The target is a heme NO-binding domain-containing protein from Cystobacterineae.

Target sequence: MHGVIFHVLRNHAQALLGPRGWESVQDAAGLPRRVYLAFKDYPDAEVCALVDAMAKLTGRQRHRVLEELGERLGPSLLRTYGVLVEPNWTVLDMVEHMERLSEQVRRDGPRRPPGVVCQRVRRDMVRVSYCSPRKLCGLGIGTIRGLAQHLGQDVVVREHRCMHQGAPTCELEVSQRS

Starting minibinder: GRDERKREKALALFEDIISIDREELEKLLREDEEALEEAMREYVEGVAEYFGLSEEEFRELARRMREVRRELRQ

Modelled complex:
Amino acid sequence: MHGVIFHVLRNHAQALLGPRGWESVQDAAGLPRRVYLAFKDYPDAEVCALVDAMAKLTGRQRHRVLEELGERLGPSLLRTYGVLVEPNWTVLDMVEHMERLSEQVRRDGPRRPPGVVCQRVRRDMVRVSYCSPRKLCGLGIGTIRGLAQHLGQDVVVREHRCMHQGAPTCELEVSQRS
Amino acid sequence: GRDERKREKALALFEDIISIDREELEKLLREDEEALEEAMREYVEGVAEYFGLSEEEFRELARRMREVRRELRQ
Repeated sequence: MHGVIFHVLRNHAQALLGPRGWESVQDAAGLPRRVYLAFKDYPDAEVCALVDAMAKLTGRQRHRVLEELGERLGPSLLRTYGVLVEPNWTVLDMVEHMERLSEQVRRDGPRRPPGVVCQRVRRDMVRVSYCSPRKLCGLGIGTIRGLAQHLGQDVVVREHRCMHQGAPTCELEVSQRS
Repeated sequence: GRDERKREKALALFEDIISIDREELEKLLREDEEALEEAMREYVEGVAEYFGLSEEEFRELARRMREVRRELRQ
């Protein structure tokens, strides 16, 4: 996972649990109080452990914690990588190019399968296909919604298929309301 | 042209990353200088690779990183 998410996790933990919330979440996750750098990648398992701990400490559902984190992550990614985004892009343009941006930032090497495949299927719709074996779908959904809210765009995200409900992959449909 | 815009975007991204990680980098300077050196090298290499920077542009970015390191001591 990209290191920016850990800064978002810290900020969200502090918002929900107070100034020492981040340390409480790290301790509950059984992780060291590691320094996370925004431009470095970290194991997905660390994100999962921290999310699970946050859900437990706050009494929130795991999927809701992921959506909340995504809603913060969208604007944070835009602030971090805004120089890489064309100034006239809509959220659909950003989602459509997310596969390319994700591949360019990732440093996992060739043994790892592609994380995200995005296809513009209509002027007002992008389809996103991905594998989420750790049930991280809520993070992507929240990220798209957070970008849309931040940019004042009316976007609907609909989960079409979920591999944790029997589908071969997870699929989102992201559409712009006219 | 395009090379100047590419260079400007690379420097801007680099500065944004440093700003975001400022407190973390300061902590590493105090607690784990080897991890700091690794992180700084990864920042320069990552930005250079993403933008396909020339050798001269890479050296410019590396000089800026050394300046950042000195600034962290303050």

All structures and binding effects described here are computed predictions; none has been measured.

The first design is E24A/E38D. Binder E24, on helix 1, forms a salt bridge with target R10 and lies against V35, while binder E38, on helix 2, has no lasting contact. The pair is predicted to be neutral, so the start remains the parent sequence, the best so far. A24 only grazes the target, but a new contact between binder A12 and target V83 may offset the lost bridge.

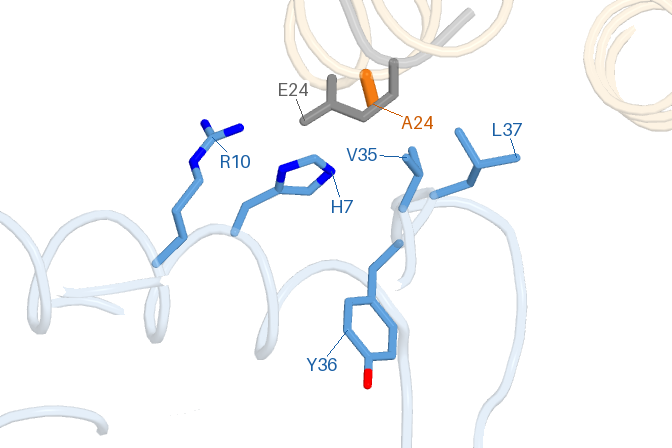
E24A near target R10 and V35, with the old side chain gray, the new one orange and target residues blue. Dashes in these pictures mark polar contacts in a single prediction; some don't hold up in repeat predictions, and the text doesn't count them.

I20M/G46D changes an isoleucine resting on target T80 and a glycine skimming target F39 and R107. It is predicted to impair binding severely. No reliable pose emerges, so contacts cannot explain the loss.

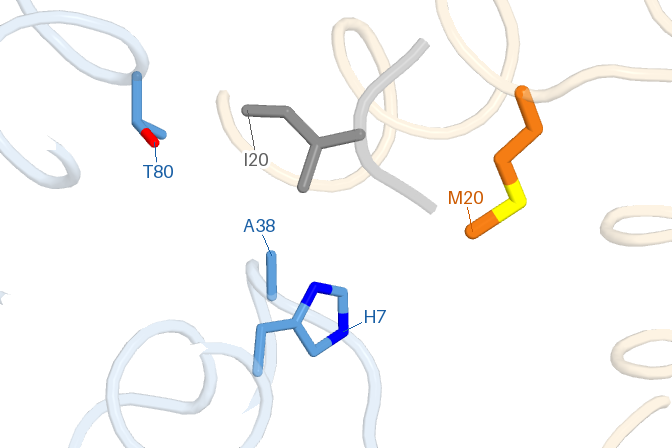
I20M overlaid on the parent pose, near target H7, A38 and T80.

In E42G/Y50R, on helix 2, the glutamate brushes target F39 and K40, while the tyrosine touches target L84 and hydrogen-bonds to Q104. This design comes out ahead in the prediction and becomes the parent sequence. Binder R50 still touches target Q104 and hydrogen-bonds to the backbone of E103 and R106. Arginine suits exposed carbonyls, although E42G may also contribute.

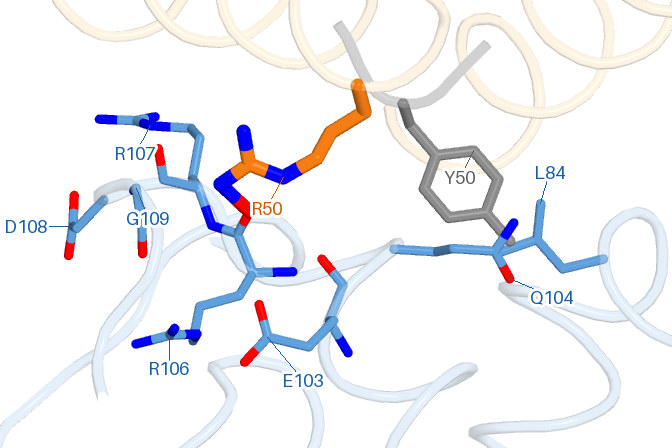
Y50R among target L84, E103, Q104 and R106.

G46E/R50W replaces that backbone-binding arginine and the glycine near target F39. The combination is predicted to destabilize the complex. Binder E46 reaches F39, and W50 spreads across a target patch including Y81, L84 and V105. The added packing may not repay the lost hydrogen bonds.

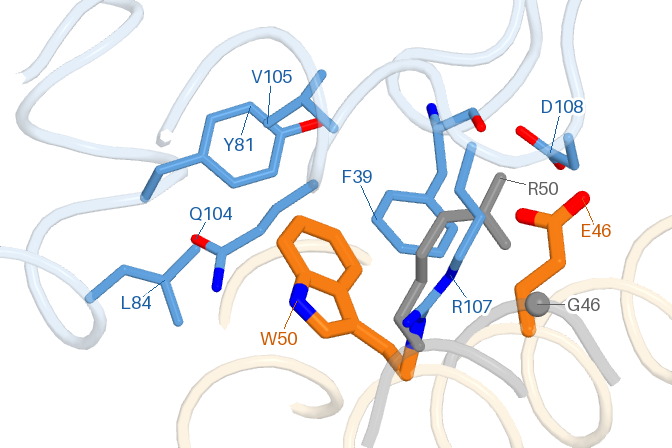
G46E/R50W with target F39, Y81, L84 and V105.

D16L/G46Q alters two residues at the fringe of contact, D16 near target R79 and T80, and G46 near target F39. It comes out behind in the prediction. The leucine meets T80 and the glutamine bonds to the F39 backbone, but binder L13 and R50 lose contacts, which may outweigh those gains.

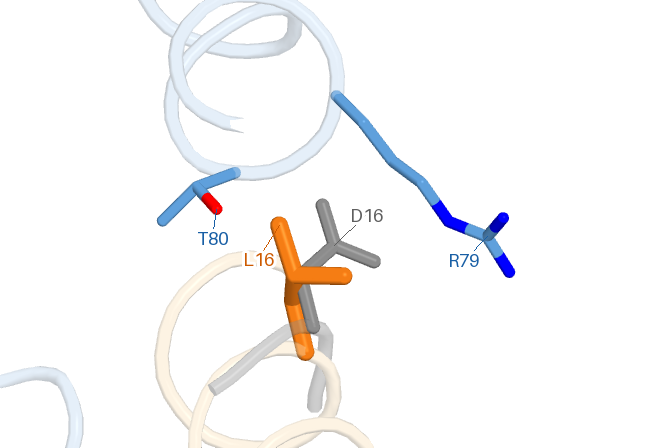
D16L beside target R79 and T80.

I17L/R50Y exchanges an isoleucine lying on target F39 and reverts the backbone-binding arginine. Predicted binding hardly changes, and the parent sequence stays. The leucine adds target Y81, perhaps compensating as the tyrosine trades the backbone bonds for contact with target L84.

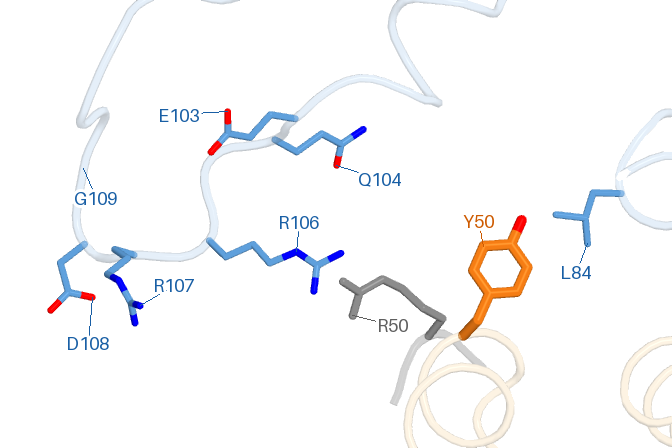
R50Y near target L84, E103, Q104 and R106.

Y43W/F51M replaces two helix 2 aromatics that sit against target F39 and L84, respectively. The change is predicted to be highly damaging. Tryptophan keeps the F39 contact, but methionine leaves L84. Either lost packing or the bulkier ring could be responsible.

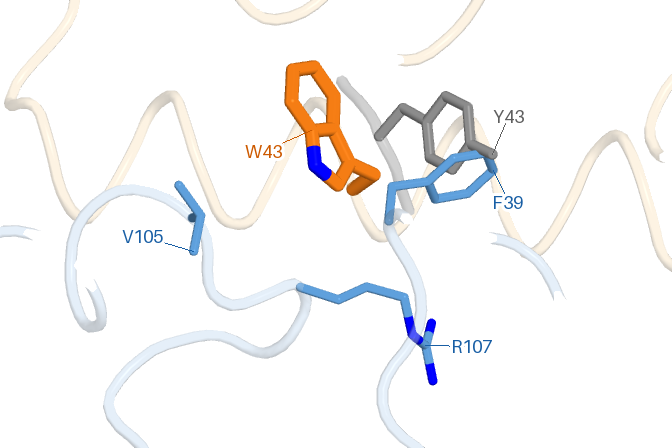
Y43W near target F39, V105 and R107, with the parent binder overlaid on the new pose.

In I20E/E49K, the isoleucine contacts target T80, and the glutamate has no steady partner. The pair is predicted to improve binding, and both substitutions enter the parent sequence. Binder E20 keeps T80, touches target A38, hydrogen-bonds to H7 and forms a salt bridge with R79. Binder K49 stays unengaged, making this polar network the likelier cause, though it is not isolated.

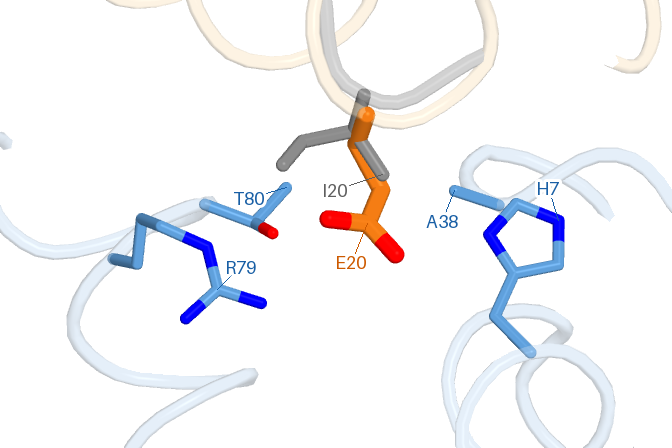
I20E with target H7, A38, R79 and T80.

E24W/G46A changes the glutamate now linking target H7 and R10, plus the glycine near target F39. It falls far behind in the prediction. Tryptophan touches a broad surface, including target F6 and W22, but makes neither polar bond, and binder E20 loses its packing against target T80. The alanine adds little. Bulk seems a poor replacement for those bonds.

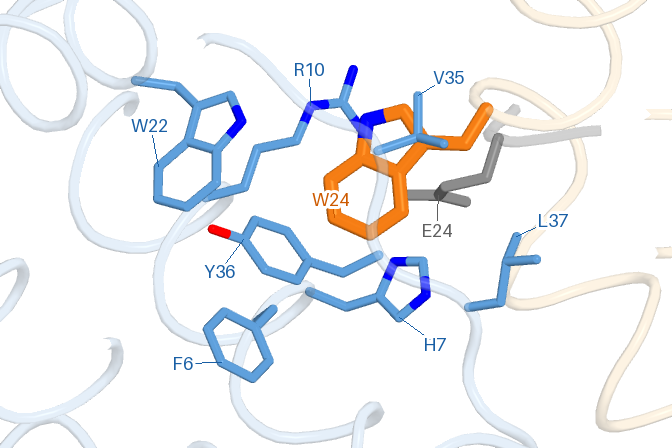
E24W among target F6, H7, R10 and W22.

E20Q/E24Y removes the acids paired with target R79 and R10. It is predicted to destabilize the complex greatly. Glutamine still touches target A38 and T80, and tyrosine hydrogen-bonds to R10, but both salt bridges disappear, suggesting that charge matters along this face.

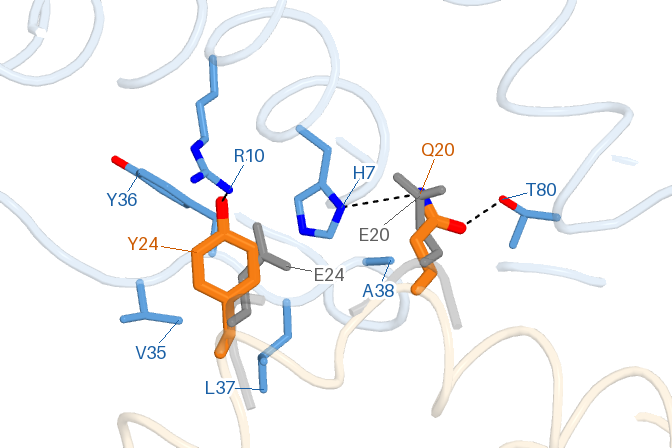
E20Q/E24Y near target H7, R10, A38 and T80.

K9M/G46D substitutes a lysine lying against target V83 and the glycine by target F39. It is predicted to be tolerated, without displacing the parent sequence. Methionine keeps V83, and aspartate reaches F39. This tolerance casts suspicion on I20M in the earlier G46D design, although the background has changed.

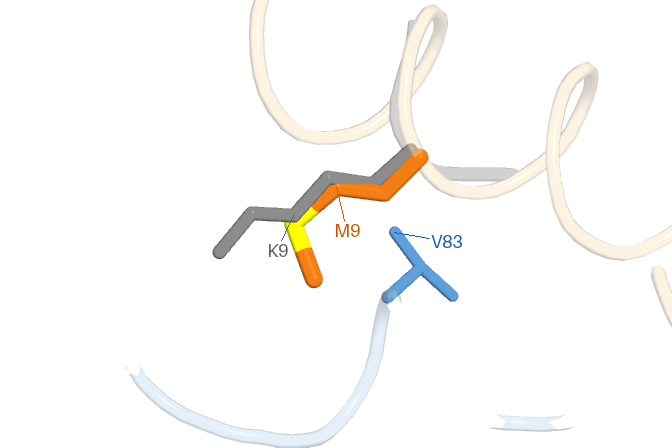
K9M beside target V83.

E24D/A39L shortens the acid bonded to target H7 and R10 and enlarges an alanine just reaching target L37. Binding is predicted to be strongly impaired. Aspartate retains both polar bonds, and leucine meets target L37 and K40, so the contacts offer no clear explanation.

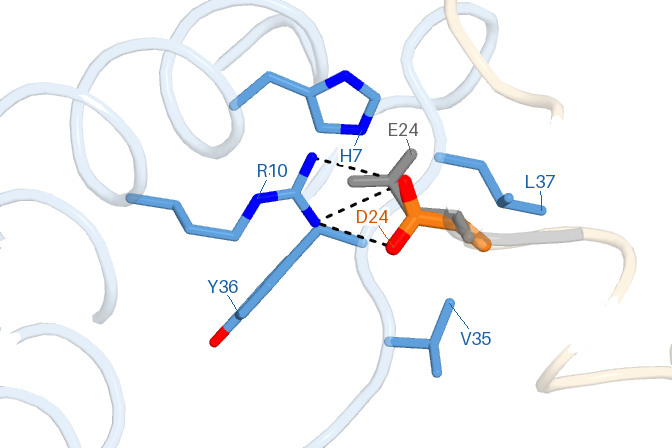
E24D with target H7, R10 and V35.

E24H/A39L replaces the same two residues, the partner of target H7 and R10 and the alanine near target L37. It too comes out far behind in the prediction, with no dependable pose. The shared A39L could underlie both losses, so position 24 cannot take sole blame.

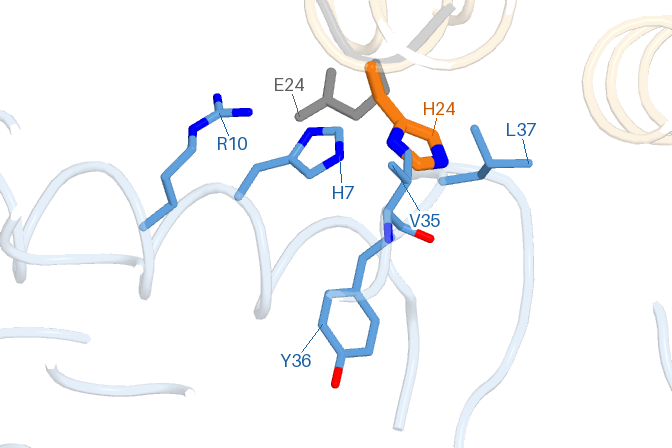
E24H overlaid on the parent pose, near target H7, R10 and V35.

In L28F/G46F, the leucine touches target V35, and the glycine scarcely reaches target F39. The pair is predicted to stabilize the complex and joins the parent sequence. Binder F28 spans target V35 and L37, while binder F46 nestles among target F39, Y81, V105 and R107. A ring plausibly fills space that glycine left empty, though either substitution may supply the gain.

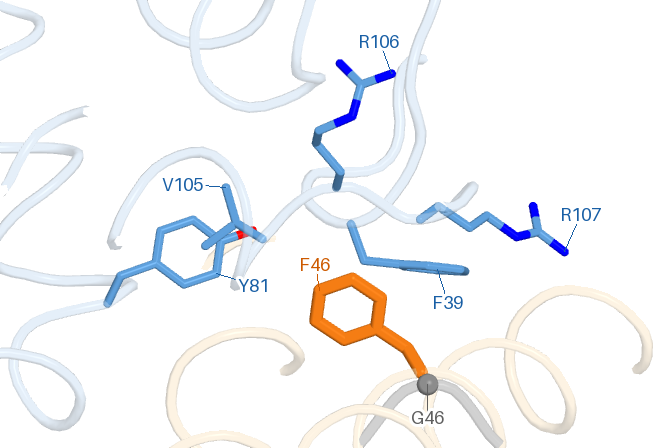
G46F among target F39, Y81, V105 and R107.

E20Q/F46Y alters the acid bonded to target H7, R79 and T80, along with the ring just placed against target F39 and Y81. The prediction is essentially level, and the parent sequence stands. Glutamine loses the salt bridge, while tyrosine gives up Y81 but hydrogen-bonds to the target V105 backbone. These effects may cancel, or each may be small.

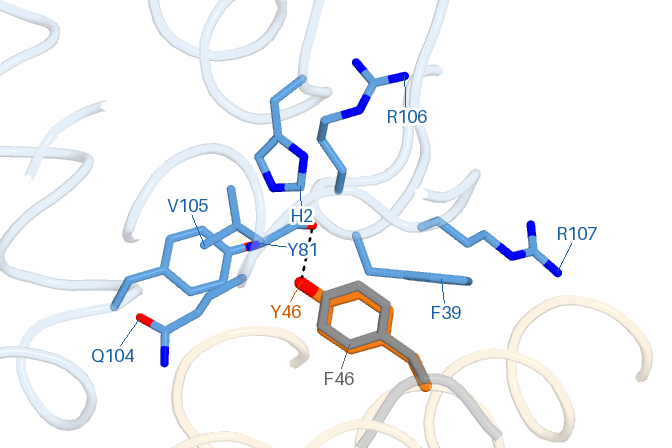
F46Y with target F39, Y81, V105 and R107.

K9A/E20R trims the lysine on target V83 and reverses the charge facing target R79. It is predicted to be damaging. Alanine keeps V83, and arginine bonds to target S76 and T80 but sits close to R79. Charge repulsion is a likely cost, as is packing lost by binder L13 and I17.

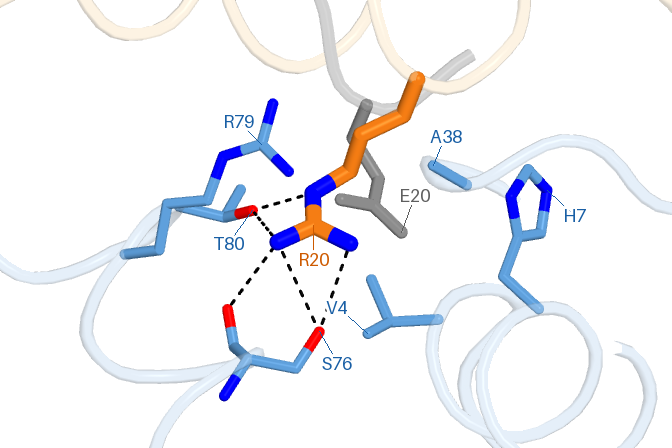
E20R near target S76, R79 and T80.

L13Y/D21V changes a leucine seated on target Y81 and V83 and an aspartate hydrogen-bonded to target H7 and the A38 backbone. A large destabilization is predicted, with no trustworthy pose to interpret. Valine's side chain cannot make those bonds and tyrosine might crowd its site, but both explanations are conjecture.

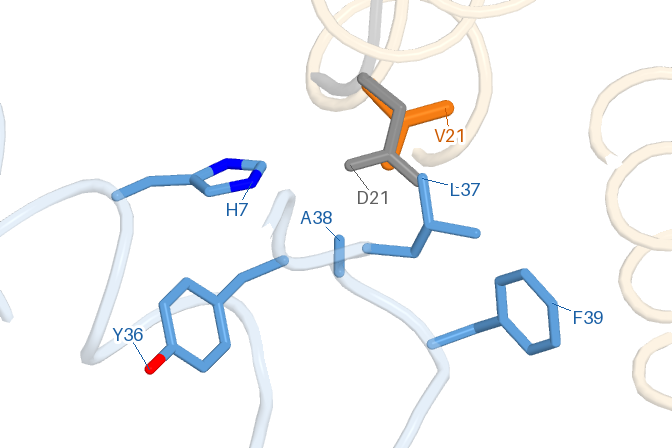
D21V overlaid on the parent pose, near target H7, L37 and A38.

L13A/D21Y instead shrinks the leucine on target Y81 and V83 and enlarges the aspartate bound to target H7 and A38. This is predicted to impair binding. The binder shifts, its tyrosine bonding to target T80 and its alanine hardly reaching V83. Binder K9, D16 and I17 also lose contacts, suggesting that the original pair helps position helix 1.

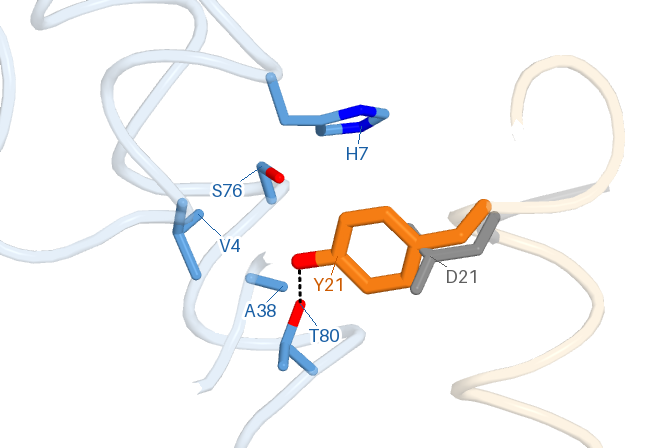
D21Y near target H7, A38 and T80, with the parent binder overlaid on the new pose.

The best design overall carries I20E/L28F/E42G/G46F/E49K/Y50R. It comes out far ahead of the start in the prediction, with a confidently modelled interface.

Final sequence: GRDERKREKALALFEDIISEDREELEKFLREDEEALEEAMRGYVEFVAKRFGLSEEEFRELARRMREVRRELRQ

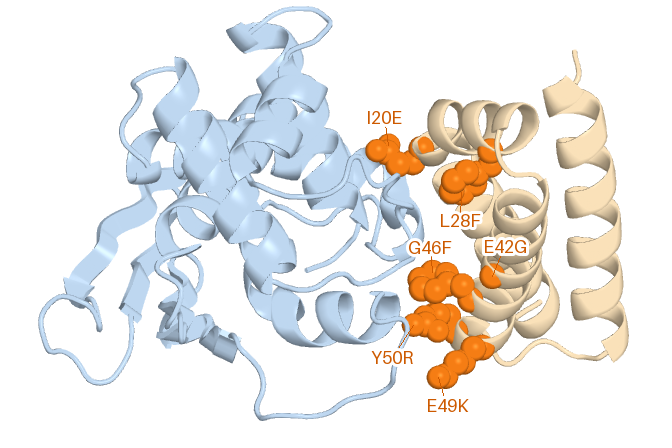
The final complex, with the target pale blue, the binder pale orange and side chains that differ from the start as orange spheres.

On helix 1, the predictions favor an acidic cluster around target H7: binder E20 paired with target R79, binder D21 with the target A38 backbone, and binder E24 with target R10. Nonpolar side chains flank it, with binder L13 and I17 covering target F39, Y81 and V83, and binder F28 covering target V35 and L37. On helix 2, they favor Y43 against target F39, phenylalanine or tyrosine at 46 beside target F39 and V105, and arginine at 50 to bond with the target backbone.

Because substitutions came in pairs, the cautions are less certain for any single position. Either salt bridge can be lost in some combinations, but the predictions disfavor removing both, placing a positive charge at 20 or a large ring at 24, introducing A39L alongside a change at 24, and replacing the binder pairs L13/D21 or Y43/F51.